The site posed a problem of mixed chemistry: a binder had to cover nonpolar and aromatic side chains on helices and strands while accommodating the charged groups among them. The target was an NAD-binding oxidoreductase family protein from Enterobacteriaceae, and the binder was a 65-residue minibinder. All structures and binding changes were computed, and none was confirmed by measurement.

Target sequence: MGTRLRIGVVGLGSIAQKAWLPVLGAAESWTLQAAWSPGKEKALRICETWRMPYADSLDALAAQCDAVFVHTSTASHYEVVNPLLNAGVHVCVDKPLADKLSEAETLVELAARRRLTLMVGF

Starting design: QFLAVKGGDPRILRLFLPVVSDLVSLFRRRIKDSDDGDDAEDDRRILRELEDFRAFIREQLRKSQ

Computed backbone of the complex, before any changes:
């Protein structure tokens, strides 16, 4: 029996809390595994509210997830998505993928090289 | 605007399809139950992108047959 995808969330701002967490928390086809966000004290309170584990670091999150939804500021997308792809994690990230064309090209090429899904939208 | 999905192995895409389909259904339900125009606009935008992603997955899986 295949297992359900383990889904993580990076970024716990307004759109994540308002739109994504209620929907991802209604899991029938996946496990909402953990979340991480800069600003640990605030992130812990948000995770407590949503009854989901907080990962101690981005690397710790990546290690326990198959796919991650990224809802951080555009300026941080490269710094978040790059390590996730390098860890073998599928990524869904808010548009635009990056602030700089060179960063976006690097991430797309990395995902293709590792045969990972990189979906950009929202 | 939707950017291309990269590196989609059909086996992985088959795992994503039910996830994306459930997300579509959940966002549709919330929009139907909501009267808040501002929040509903975000939800409608997200729904459109999820529907596009689902269509992409379905097409990729069809090609792999």
């Amino acid at each position: 029996m295949g297992t359900r995808l383990r889904i993580g969330v990076v970024g716990l701002g307004s759109i994540a809390q308002k739109a994504w967490l209620p929907v991802l928390g209604a899991a029938e086809s996946w496990t909402l595994q953990a979340a991480w966000s800069p600003g640990k004290e605030k992130a812990l309170r948000i995770c407590e509210t949503w009854r989901m584990p907080y990962a101690d670091s981005l690397d710790a999150l990546a290690a326990q997830c198959d796919a991650v939804f990224v809802h951080t500021s555009t300026a941080s997308h490269y710094e978040v998505v790059n390590p996730l792809l390098n860890a073998g994690v599928h990524v869904c990230v808010d548009k635009p993928l990056a602030d700089k064309l060179s960063e976006a090209e690097t991430l797309v090429e990395l995902a293709a090289r590792r045969r990972l899904t990189l979906m950009v939208g929202f | 605007q939707f950017l291309a999905v990269k590196g989609g192995d059909p086996r992985i895409l088959r795992l994503f399809l039910p996830v994306v389909s459930d997300l579509v259904s959940l966002f549709r339900r919330r929009i139907k139950d909501s009267d808040d125009g501002d929040d509903a606009e975000d939800d409608r935008r997200i729904l459109r992108e999820l529907e596009d992603f689902r269509a992409f997955i379905r097409e990729q899986l069809r090609k792999s047959q």

Each mutant was made from the best design so far, the working design, and compared with it. Mutations and position numbers refer to the binder, and three-letter residue names to the target unless marked otherwise.

The first mutant combined F16Y and F27Y in helix 1 with R45Y in helix 2. Position 16 had contacted Leu5, Ala67, His90 and Thr117, position 27 Ala19, Trp20 and Val23, and position 45 the Phe122 backbone. Predicted binding weakened. No reliable pose emerged, though burying new hydroxyls may have been costly.

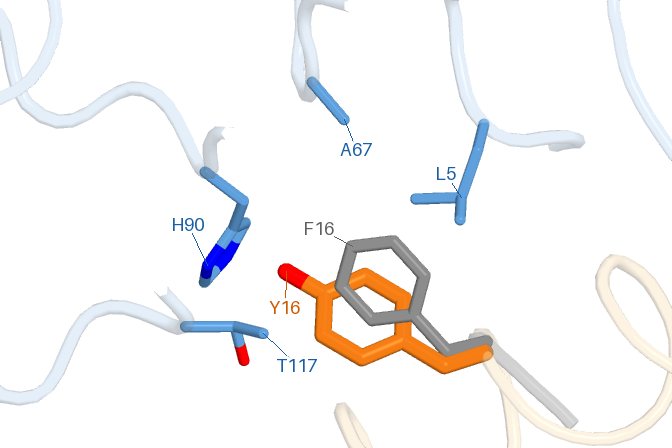
F16Y near Leu5, Ala67, His90 and Thr117, overlaid on the earlier pose, with the old side chain gray, the new orange and target residues blue. Here and below, any dashes link polar atoms that lie close in one sampled model; the discussion ignores those that don't recur across predictions.

I46A, E49L and L50Y altered helix 2, where positions 46 and 50 touched Trp20, 49 and 50 touched Phe122, and 49 paired with Lys95. In the model, binding moved downward. The placement became uncertain, leaving the cause unresolved.

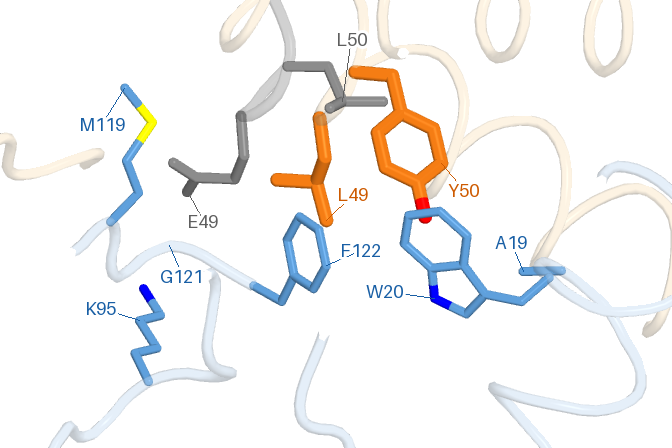
E49L and L50Y with Trp20, Lys95 and Phe122.

A4N changed a strand residue that grazed Leu118, and D22S replaced an aspartate that lay against Trp30, near Glu28, and hydrogen-bonded to Ser29. The computed verdict was detrimental. No dependable pose was available to explain it.

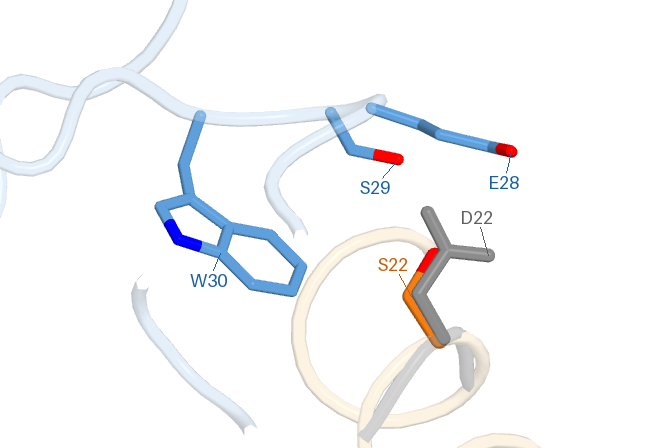
D22S near Glu28, Ser29 and Trp30, overlaid on the earlier pose.

G8D, L23N and L50F replaced a loop glycine near Thr117 and leucines touching Trp20 and, respectively, Trp30 and Phe122. The predicted hold became far tighter, and this mutant became the working design. In a shifted pose, position 8 formed a backbone hydrogen bond with Arg115, 23 met Ala19 and Val23, and 50 lay against Ala19, Trp20 and Phe122. Binder Val5 gained Ala111, Ala112 and Leu118. Aromatic packing plausibly helped, but no mutation was isolated.

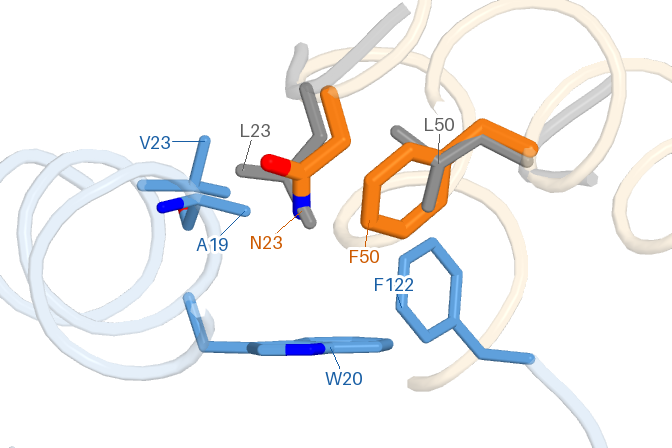
L23N and L50F with Ala19, Trp20, Val23 and Phe122, the old binder overlaid on the new pose.

A4F, L15F and F50W enlarged residues contacting, in turn, Met119; Leu5 and Trp30; and Ala19, Trp20 and Phe122. They were predicted to impair binding severely. Position 15 reached additional nonpolar residues, but the pose shifted, position 50 left Ala19 and Trp20, and the Arg115 backbone bond disappeared. The added bulk may have displaced the binder.

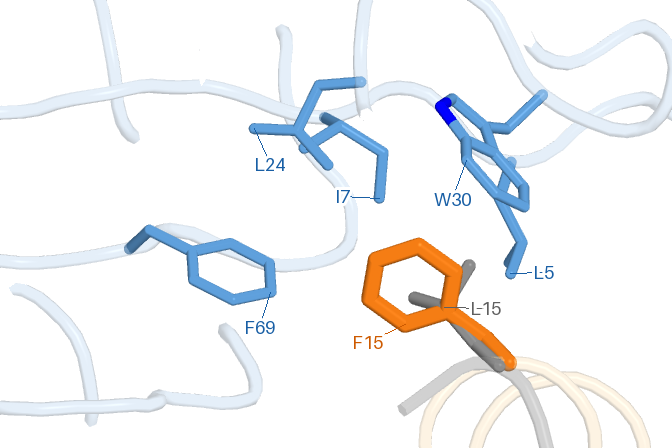
L15F with Leu5, Ile7, Leu24, Trp30 and Phe69.

L3E changed a strand residue backbone-bonded to Val120, and P18R a helix 1 proline that skimmed Trp30. Predicted binding improved, and both were carried forward. Position 3 kept its bond, while the arginine rested on Trp30 and formed a salt bridge with Glu28. That pairing, or relief of a proline within a helix, could explain the gain.

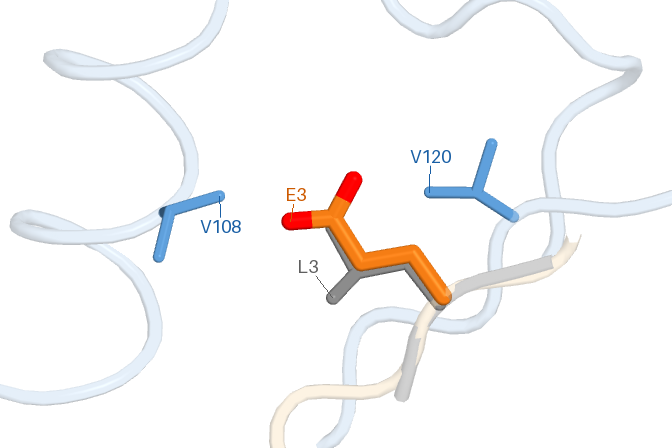
L3E with Val108 and Val120.

E3W and V5H altered strand residues bonded to the Val120 and Leu118 backbones, and E49V removed the partner of Lys95. Modelled binding moved neither up nor down appreciably, so the working design stood. Both backbone bonds survived. The tryptophan picked up the Val108 and Leu118 packing that position 5 lost, possibly compensating for it.

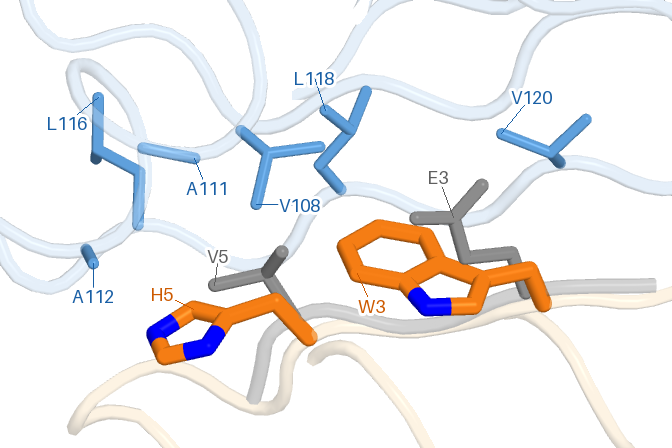
V5H and E3W with Val108, Ala111, Ala112, Leu118 and Val120.

L15W, I46Q and F53L replaced residues touching, in turn, Leu5, Ile7 and Trp30; Lys18 and Phe122; and Cys92, Met119, Gly121 and Phe122. The computed effect was strongly detrimental. The tryptophan added Ala67 and Phe69, but position 46 exchanged its partners for Ile15, and 53 lost Cys92 and Gly121. Crowding at 15 and underfilling at 53 were both plausible.

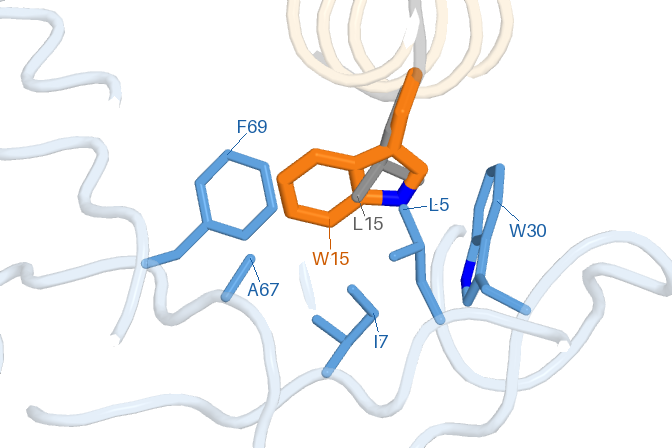
L15W with Leu5, Ile7, Trp30, Ala67 and Phe69.

D22N, I46D and I57Q changed residues lying against Val23, against Lys18 and Phe122, and against Met119, respectively. The modelled hold tightened, giving a new working design. Position 22 hydrogen-bonded to Glu28, 46 formed a salt bridge with Lys18 while retaining Phe122, and 57 stayed on Met119. Removing an acid near a glutamate and adding one beside a lysine probably improved the charge match.

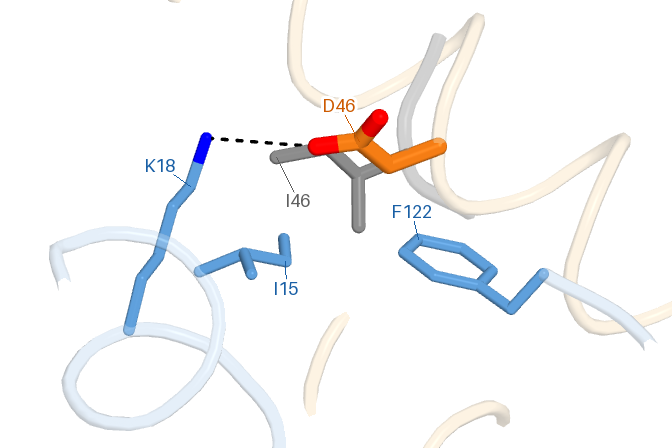
I46D with Ile15, Lys18 and Phe122.

L26H replaced a leucine on Pro22, while D38A and E51Q changed helix 2 residues without persistent contacts. The prediction showed essentially no difference, and they were not retained. The histidine added Val23 and a hydrogen bond to the Lys18 backbone, but binder Arg30 lost its own bond there, suggesting an even trade.

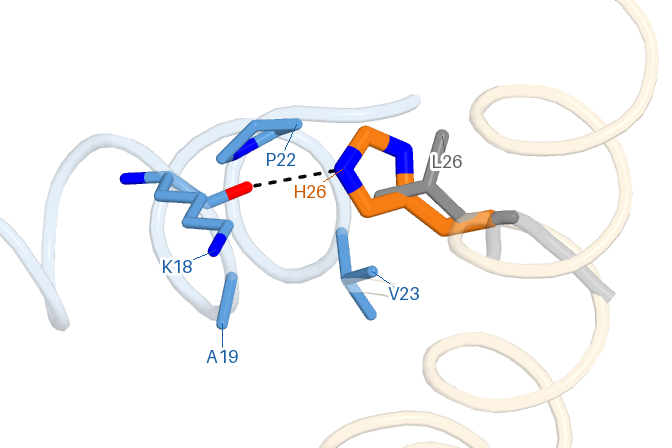
L26H with Lys18, Ala19, Pro22 and Val23.

K6P changed a loop residue brushing Leu116 and Thr117, and P10L a helix 1 proline with no lasting contact. Predicted binding weakened greatly. No credible pose remained; altered backbone geometry around the loop was a possible cause.

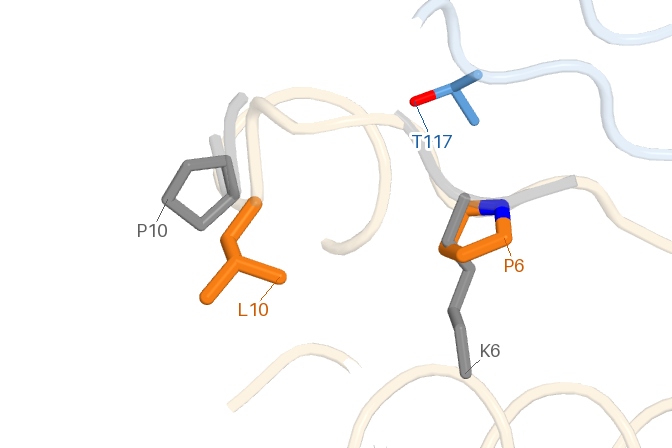
K6P and P10L with Thr117.

G7Q, R11S and E49Q replaced a loop glycine backbone-bonded to Thr117, a residue on Leu5, and the partner of Lys95. In the model, binding declined. The Thr117 bond and Lys95 salt bridge disappeared, position 11 withdrew from Leu5, and position 8 lost its Arg115 backbone bond. Because E49V had been tolerated in combination, loop distortion or lost packing seemed likelier causes than the salt bridge.

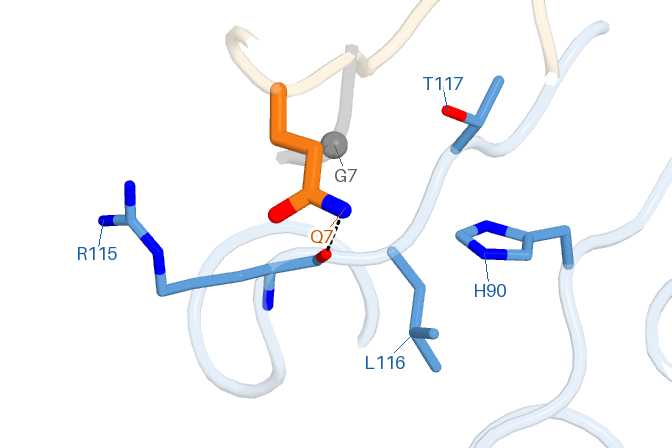
G7Q with His90, Arg115, Leu116 and Thr117.

K6P, near Leu116 and Thr117, and L26H, on Pro22, were combined with D42E, at a position lacking steady contacts. The computed effect was negligible, and the working design stood. Position 42 gained a Lys18 salt bridge as 8 lost one with Arg115, and 6 took over the Thr117 bond from 7. Tolerance of K6P here implicated P10L, or that pairing, in the earlier loss.

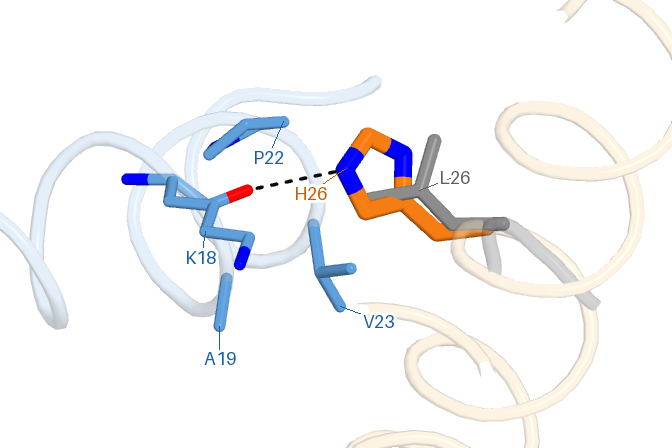
L26H with Lys18, Ala19, Pro22 and Val23.

D9Y and N23H changed residues beside His90 and Trp20, and F16Y one enclosed by Ala67, Phe69, Val91, Cys92, Thr117 and Met119. The predicted hold became far looser. The pose was unreliable, as with the earlier F16Y mutant, consistent with a pocket that disfavored a hydroxyl, although F16Y was never tested alone.

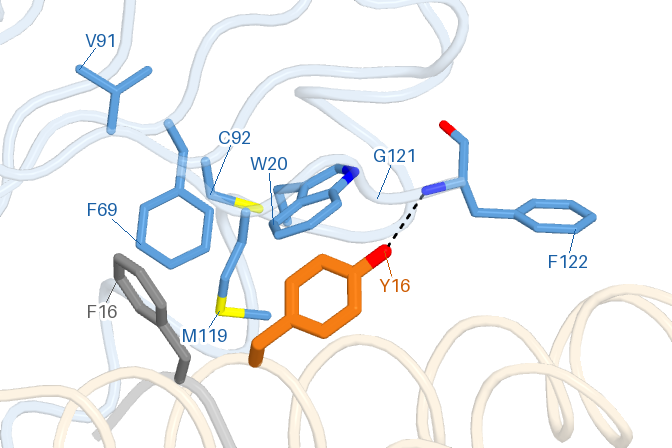
F16Y with Phe69, Val91, Cys92 and Met119.

D9S changed the loop residue grazing His90, and V19A shortened a helix 1 side chain contacting Trp20, Val23, Leu24, Trp30 and Phe69. The pair was predicted to impair binding sharply. The serine remained peripheral, whereas the alanine kept only Phe69, so lost nonpolar packing was the likelier cause.

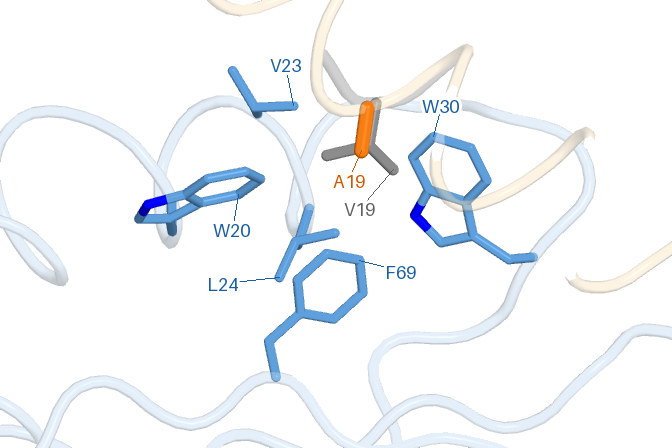
V19A with Trp20, Val23, Leu24, Trp30 and Phe69.

F2S, I12A and R30K replaced residues touching, in turn, Lys95 and Gly121; Leu5, His90 and Thr117; and Lys18, including its backbone. Predicted binding weakened markedly. No trustworthy pose was obtained, but truncating the nonpolar side chains may have removed needed packing.

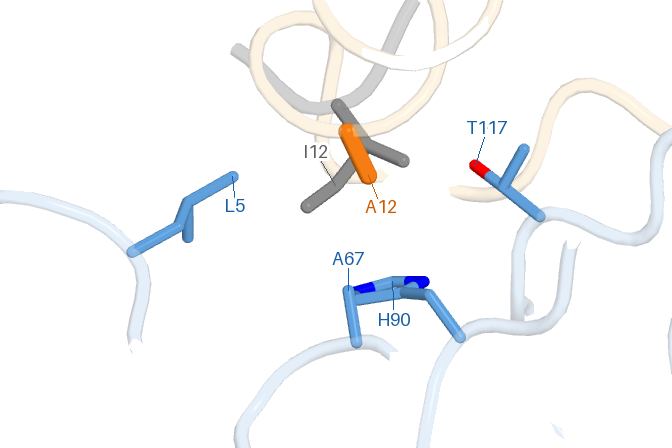
I12A with Leu5, Ala67, His90 and Thr117.

The best design carried L3E, G8D, P18R, D22N, L23N, I46D, L50F and I57Q. It was predicted to bind far better than the start, with a confidently modelled interface.

Final design: QFEAVKGDDPRILRLFLRVVSNNVSLFRRRIKDSDDGDDAEDDRRDLREFEDFRAFQREQLRKSQ

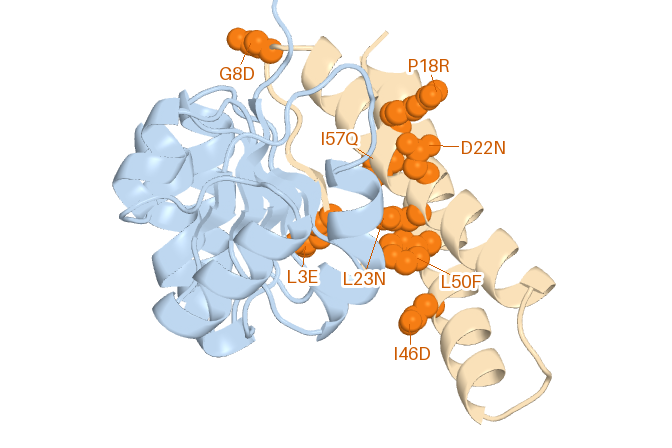
The final complex, with the target pale blue, the binder pale orange and side chains differing from the start as orange spheres.

Although mutations were always tested in groups, the predictions favored a closely fitted nonpolar core. Helix 1 supplied isoleucine at 12, leucine at 15, phenylalanine at 16 and valine at 19, covering the surface around Leu5, Phe69 and Trp30. Helix 2 supplied phenylalanines at 50 and 53 against Trp20, Met119 and Phe122. Backbone bonds from positions 3, 5, 7 and 8 secured the target segment from Arg115 to Val120, with some side-chain freedom at 3 and 5.

Around this core, the predictions favored complementary polar groups: arginine at 18 and neutral asparagine at 22 facing Glu28, and aspartate at 46 facing Lys18. They disfavored mutants with larger rings at 15 or 50, tyrosine at 16, smaller side chains at 12, 19 or 53, or replacement of the glycine at 7 or proline at 10. Extra contacts alone did not ensure better predicted binding.